Mutations in a minibinder directed at a DinB-like domain-containing protein

The binder covered a surface of a bacterial DinB-like domain-containing protein made up of helices, short strands and adjoining loops, where aromatic and aliphatic side chains lay among arginines, histidines and glutamates. All structures and effects described here were predicted by computation, and none was checked by experiment.

Target sequence: MEDAETKLLRLAEAVPAEKYTWRPGEGVRSVSEVFLHVAAGNYGILRRVGAQPPEGLDLRGLEKSTTEKAKVVEALKASFAHVRQATSKLTDADLDKTAPWFGDRQASYREILFFLAAHQHEHLGQSIAYARINGVIPPWTEERQQQQQSLKQPEKPKQ

Starting binder sequence: MSFGIDIMMMRYRTLYGDRLLEDPELREQVKQHMKNYFPSKEVDEFFEMAKTPEFLEFMKEYM

This is the structural model for those sequences.
């Protein structure tokens, strides 16, 4: 099973450091900004279900806080650890609780978690496109291709 | 509440980036396109909420 966390982290590690400032155009997020935007969403959206981000985290500044690959990957990892911790505390009954949503709307915890998953997958798709444009084959695609090649071609003897 | 409009708006924010926030003609085109998929009244209400500073920050941060 692969989920948004696994794929986003593996992709962030696969993209070369020199590509972290690349963006497809003016006014569109760069590689670093997309990954940090996912991290910001992981913290920010979960506030609506009562999970507070760590003390001292500058959530509004996070998306543009760094372009350094190691720091971006670390921030992304920490944000998904927060997702796992926050969601592990929710019971099935909690999913029917409601909270204020933007524009004076109300949303159930179930709907908010669905939006979180949609947010993660939206930017996973964006990140895959960025990676491919920059010559990076997603790791899980490369593994699938290698697996299919093995099934179609018997192993040849060593010389 | 229907999150479908919010999710579709997220896709438009991804596609158009800052232009979605800065260009009223683009927002009008997006609004009209959304009416192909959602009731016009709900789309109109969403775009009125999107003019507020609170909701604009929501779009910047979560989309």
């Amino acid at each position: 099973m692969e989920d948004a966390e696994t794929k986003l982290l593996r992709l962030a590690e696969a993209v070369p450091a020199e590509k972290y400032t690349w963006r497809p155009g003016e006014g569109v997020r760069s590689v670093s900004e997309v990954f940090l935007h996912v991290a910001a969403g992981n913290y920010g959206i979960l506030r609506r279900v009562g999970a507070q981000p760590p003390e001292g985290l500058d959530l509004r500044g996070l998306e543009k806080s760094t372009t350094e690959k190691a720091k971006v990957v670390e921030a992304l990892k920490a944000s998904f650890a927060h997702v796992r911790q926050a969601t592990s505390k929710l019971t099935d009954a909690d999913l029917d609780k409601t909270a204020p949503w933007f524009g004076d709307r109300q949303a159930s915890y179930r709907e908010i978690l669905f939006f979180l998953a949609a947010h993660q997958h939206e930017h996973l798709g964006q990140s895959i496109a960025y990676a491919r444009i920059n010559g990076v084959i997603p790791p899980w695609t490369e593994e699938r291709q290698q697996q299919q090649q093995s099934l179609k071609q018997p192993e040849k003897p060593k010389q | 509440m229907s999150f479908g409009i919010d999710i579709m708006m997220m896709r438009y924010r991804t596609l158009y980036g800052d232009r979605l926030l800065e260009d009223p003609e683009l927002r009008e085109q997006v609004k009209q396109h959304m009416k192909n998929y959602f009731p016009s009244k709900e789309v109109d209400e969403f775009f009125e909420m999107a003019k507020t500073p609170e909701f604009l920050e929501f779009m910047k941060e979560y989309m």

In the starting model, Phe3, Ile7 and Met10 of the binder's first helix lay along a patch that included target Trp101, Phe114, Phe115 and Ala118, while binder Arg11 and Thr14 engaged target Glu122. Near the binder's C terminus, Phe55 and Phe58 rested on target Phe102. Each candidate was made from the best design so far, called the template, and compared with it. Mutations always refer to the binder.

The first candidate combined D18A, E54I and F58H and ranked lower than the starting design. Binder Ala18 kept the hydrogen bond to target Gly27, which needed only backbone atoms, and Ile54 found no stable partner. His58 stayed on target Phe102 but lost Trp101. A smaller, more polar ring may have suited this aromatic patch less well, although its effect could not be separated from the others.

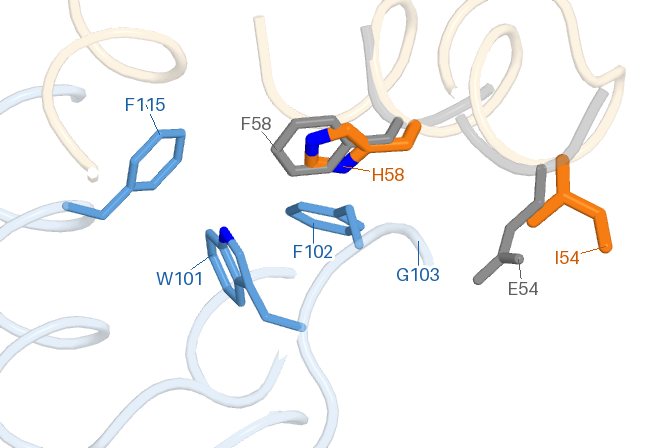
F58H and E54I near target Trp101, Phe102, Gly103 and Phe115, with old side chains in gray, new ones in orange and target residues in blue. Each close-up shows one of several predicted models, with close polar atoms joined by dashes; some don't hold up in repeat predictions, and the text doesn't count them.

F3M, in the first helix, strengthened the modelled interaction. Like phenylalanine, the methionine contacted target Trp101, Glu111 and Phe115, but it exchanged Ala107 for Ile112, and binder Ile7 now reached target Phe115 as well. A flexible hydrophobic chain probably fitted this recess better than a rigid ring. This candidate became the template.

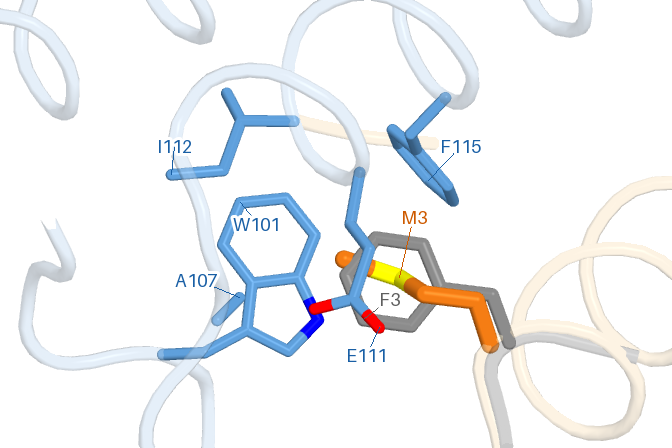
F3M among target Trp101, Ala107, Glu111, Ile112 and Phe115.

Together, D6Y, K60R and E61R had a positive predicted effect. Binder Tyr6 gave up the aspartate's hydrogen bond to target Trp101 and salt bridge to Arg105, and lay against Trp101, Phe102 and Phe115. The backbones of binder Arg60 and Arg61 formed hydrogen bonds to target Arg29 and His37, respectively, although Arg61 replaced salt bridges to target Arg47 and Arg60 with a close approach to the like-charged target Arg60. Aromatic packing and backbone bonding may have outweighed the lost charge pairs. All three mutations were carried forward.

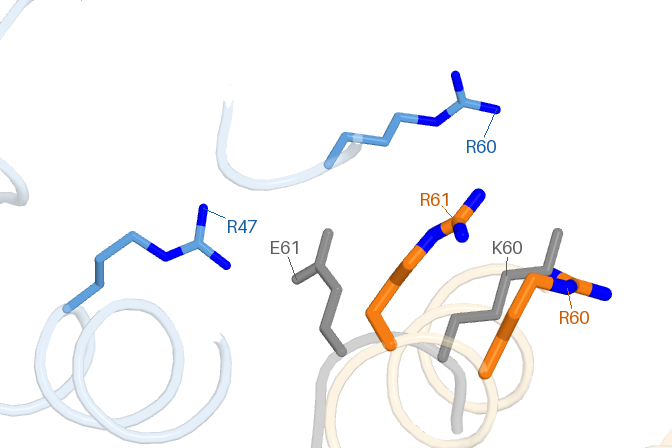
E61R and K60R beside target Arg47 and Arg60.

With M49L and E54K, the modelled interaction became weaker. Binder residue 49, in the fourth helix, moved from target Phe102 to Gly103. Binder Glu54 had touched Phe102 and formed a salt bridge with target Arg48, whereas lysine did neither. Reduced coverage of Phe102 and the charge reversal were both plausible causes.

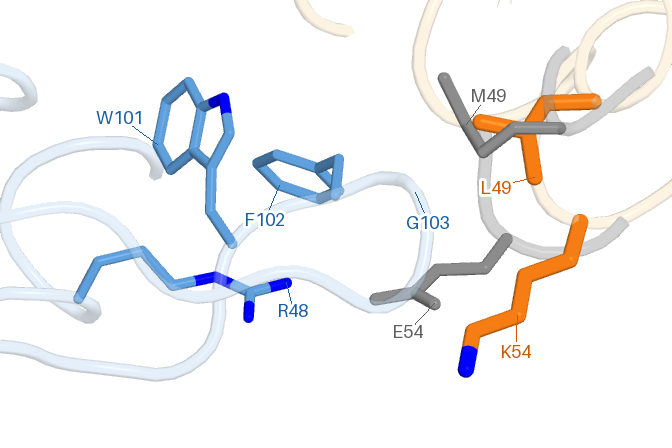
E54K and M49L near target Arg48, Trp101, Phe102 and Gly103.

A candidate carrying G17N, F58I and R61E ranked far below the template. Asn17, in a binder loop, added a hydrogen bond to the backbone of target Gly27, and binder Glu61 paired with target Arg47 but lost the bond to His37. Binder Ile58 retained only Phe102 of the phenylalanine's target partners, Ile45, Phe102 and Phe115. The new polar contacts apparently did not make up for these losses.

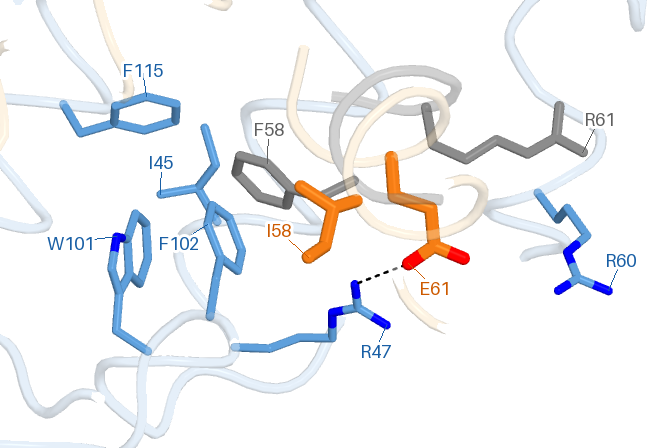
R61E and F58I with target Ile45, Arg47, Arg60, Trp101, Phe102 and Phe115.

The predicted effect of Y6E, I7E and T14S, all in the first helix, was strongly negative. Binder Glu6 restored polar bonds to target Trp101 and Arg105, and Ser14 kept the hydrogen bond to target Glu122. However, neither Glu6 nor Glu7 reached target Phe115, and Glu7 placed a charge against Phe114 and Ala118, where shedding its water was probably costly.

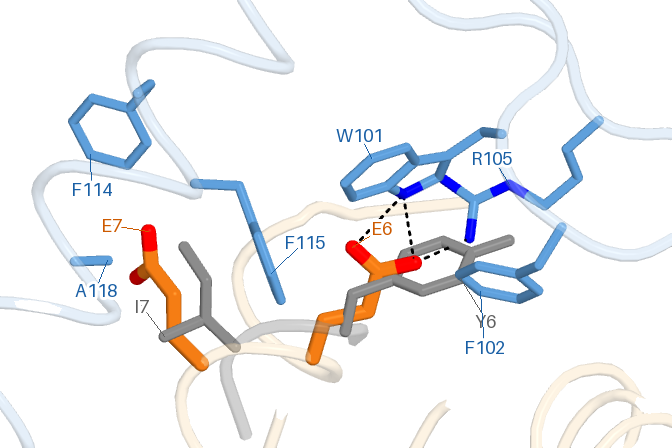
Y6E and I7E against target Trp101, Phe102, Arg105, Phe114, Phe115 and Ala118.

R11E, E54Q and Y62F weakened the modelled interaction considerably. Binder Glu11 turned a salt bridge with target Glu122 into a like-charge pair, and Gln54 lost the salt bridge to target Arg48. Binder Phe62 still lay on target Gly44 but lacked the tyrosine's side-chain hydrogen bond to Arg47 and its backbone bond to His119. Each mutation removed a polar interaction, so none could be singled out.

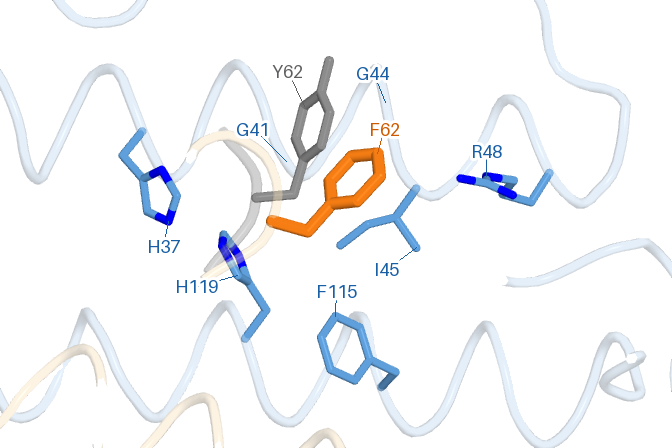
Y62F near target His37, Gly41, Gly44, Ile45, Arg48, Phe115 and His119.

M63F alone, at the binder's C terminus, ranked much lower. The phenylalanine still touched target Phe115 and kept backbone hydrogen bonds to Arg29 and His37, but the bond to His123 disappeared. Elsewhere, binder Tyr6 lost its contact with target Phe102. The bulkier ring may have prevented the chain end from seating among the histidines.

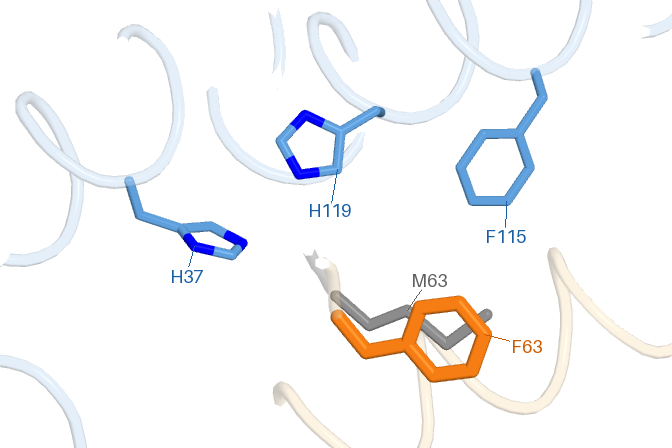
M63F beside target His37, Phe115 and His119.

The single mutation F58R, in the last helix, had a negative predicted effect. Contacts with target Ile45, Phe102 and Phe115 all vanished, and the arginine sat near the positive charge of target Arg48. This was the most direct evidence that the site preferred a hydrophobic side chain to a cation.

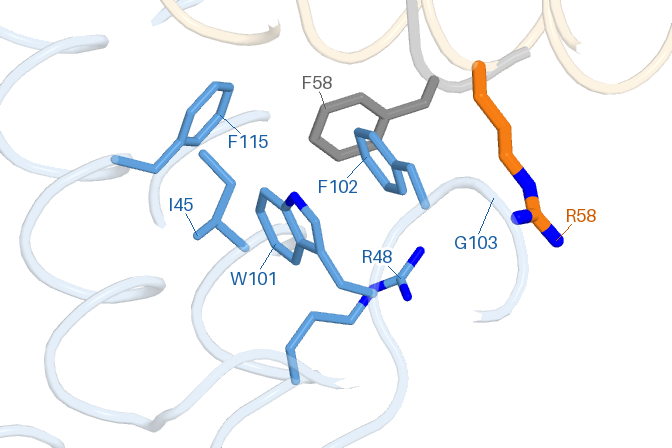
F58R with target Ile45, Arg48, Trp101, Phe102, Gly103 and Phe115.

E57R left the ranking essentially unchanged. In the template, binder Glu57 only grazed target Arg60, and the arginine made no lasting contact, suggesting that this edge position tolerated either charge. The template was retained.

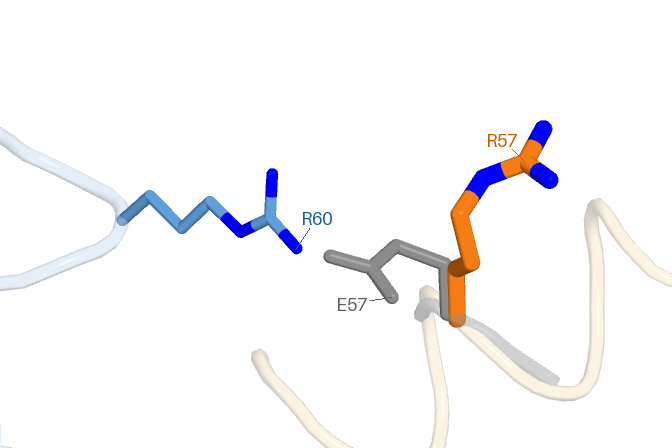
E57R near target Arg60.

Pairing E54S with F58Y made the modelled interaction much weaker. Binder Ser54 reached neither target Arg48 nor Phe102. Tyr58 kept target Phe102 but lost Ile45 and Phe115, and binder Tyr62 lost its hydrogen bond to target Arg47. The added hydroxyl at position 58 may have fitted poorly in the hydrophobic patch, but it was not tested alone.

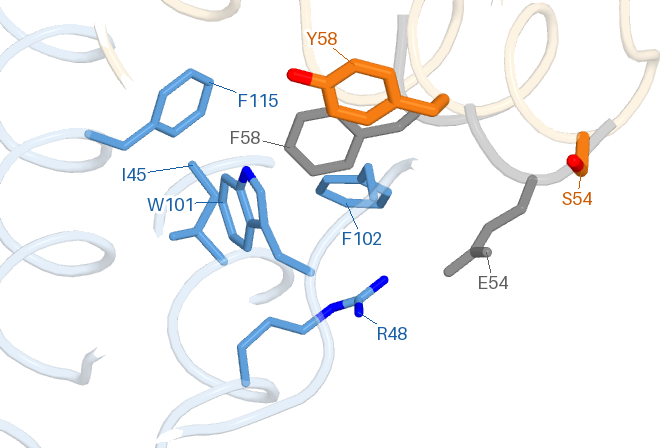
F58Y and E54S near target Ile45, Arg48, Trp101, Phe102 and Phe115.

The candidate with L15Q and F46L ranked higher. Neither position, in the first and fourth helices, had a persistent target contact before or after. Binder Tyr62 gained a contact with target Gly41, while the contact of binder Tyr6 with target Phe102 and the salt bridge from binder Glu54 to target Arg48 were lost. These shifts did not explain the gain, which may have arisen within the binder's own fold. Both mutations entered the template.

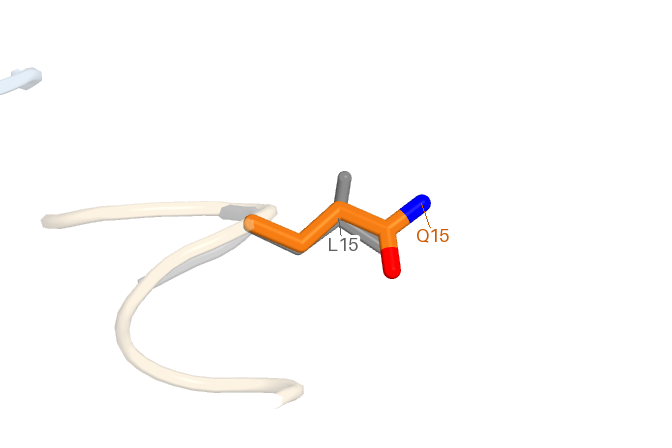
L15Q, with no target residue near enough to be shown.

I7V and F55R had a large negative effect on predicted binding. Valine, one carbon shorter than isoleucine, only brushed target Phe114, Phe115 and Ala118, and binder Arg55 largely withdrew from target Phe102. Hydrophobic contact was thus thinned in both the first and last helices, which probably accounted for the drop.

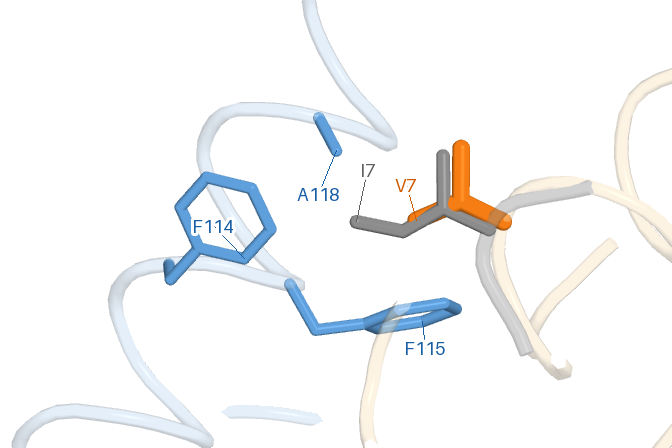
I7V facing target Phe114, Phe115 and Ala118.

Combining M3V with F58L lowered the ranking sharply. Binder Val3 kept target Trp101 and Glu111 but no longer reached Ile112 or Phe115, and Leu58 also lost target Phe115. Both replacements were hydrophobic, suggesting that reach and shape mattered as well as nonpolar character.

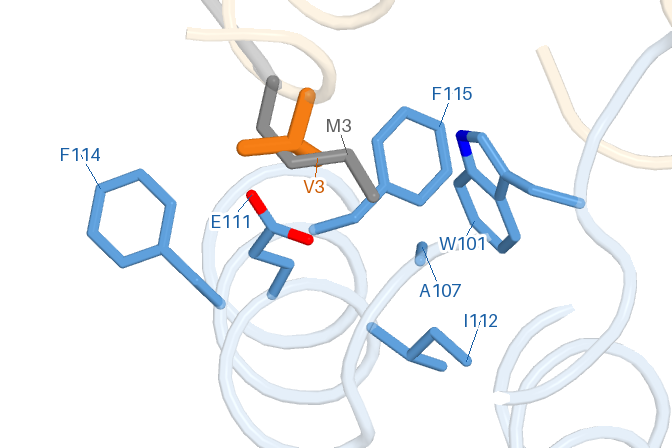
M3V among target Trp101, Ala107, Glu111, Ile112, Phe114 and Phe115.

M3F, R11F and R61E produced a far weaker modelled interaction. Binder Phe3 again missed target Ile112, consistent with the earlier preference for methionine. Phe11 touched target Glu122 but could not form a salt bridge. Binder Glu61 paired with target Arg60 and lost its backbone bond to His37. The contribution of each mutation remained unresolved.

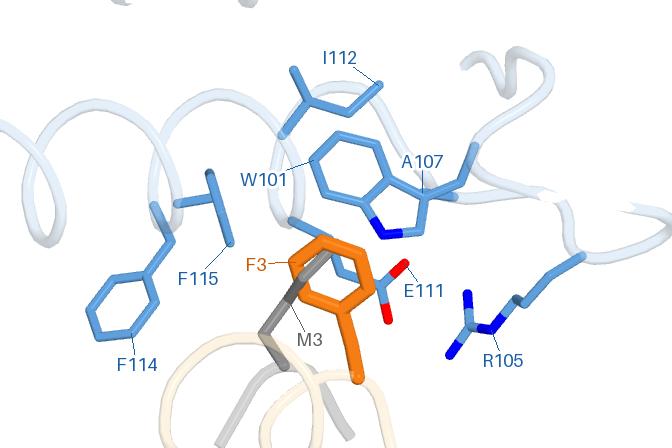
M3F with target Trp101, Arg105, Ala107, Glu111, Ile112, Phe114 and Phe115.

R13S, in the first helix, ranked below the template. Binder Arg13 had been close to the like-charged target Arg29, and serine made no stable target contact. Removing an apparent repulsion therefore did not help, and the contacts offered no clear reason.

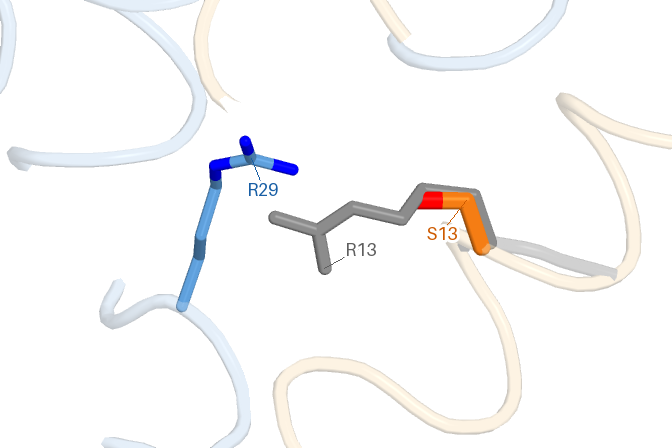
R13S near target Arg29.

For R13E with R61S, the predicted effect was markedly negative. Binder Glu13 formed a salt bridge with target Arg29, but Ser61 lost the backbone bond to target His37 and scarcely touched Gly41. Binder Phe58 also lost target Phe115, and Tyr62 lost target Ala40 and Gly41. A shift of the last helix may have outweighed the new charge pair, or Arg13 may have had a structural role that neither replacement filled.

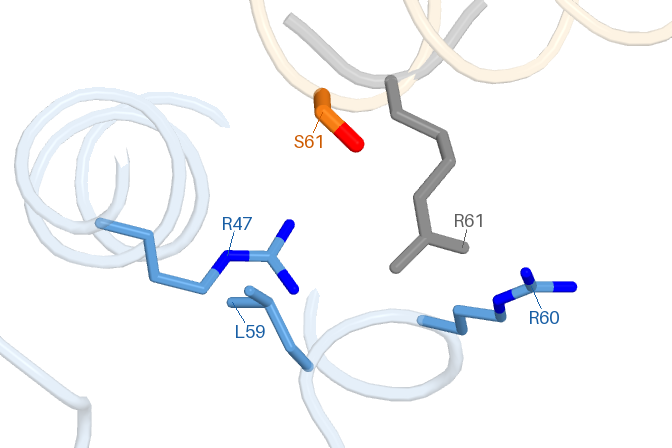
R61S near target Arg47, Leu59 and Arg60.

The best design overall carried F3M, D6Y, L15Q, F46L, K60R and E61R. It ranked far above the starting design, and its interface was predicted with confidence.

Final binder sequence: MSMGIYIMMMRYRTQYGDRLLEDPELREQVKQHMKNYFPSKEVDELFEMAKTPEFLEFMRRYM

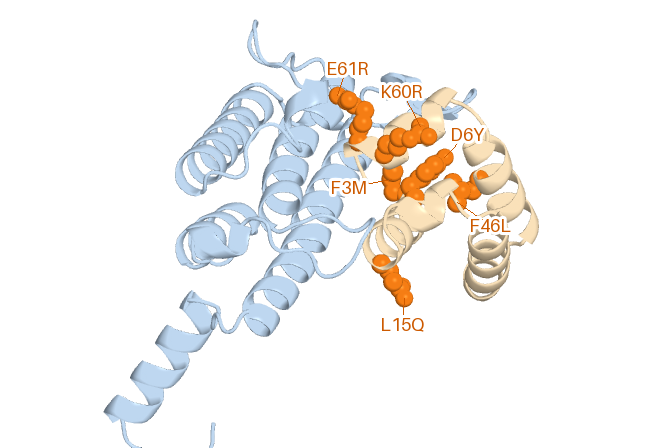
The final complex, with the target in pale blue, the binder in pale orange and side chains that differ from the start as orange spheres.

The predictions favored broad hydrophobic coverage of target Trp101, Phe102, Phe114, Phe115 and Ala118. On the binder, this meant a flexible methionine at position 3, tyrosine at 6, isoleucine at 7 and phenylalanines at 55 and 58, alongside the unvaried Met10. They also favored binder Arg11 and Thr14 opposite target Glu122, and a C-terminal run of Arg60, Arg61, Tyr62 and Met63 whose backbone bonded to target Arg29, His37, His119 and His123, with Tyr62 also bonding to Arg47. Only the preferences at positions 3, 13, 58 and 63 rested on single mutations. The models argued against shortening or charging the hydrophobic side chains, placing phenylalanine at position 63, and replacing binder Arg13 or Arg61 merely to relieve a like-charge contact, since added salt bridges did not compensate in candidates that also lost packing or backbone bonds.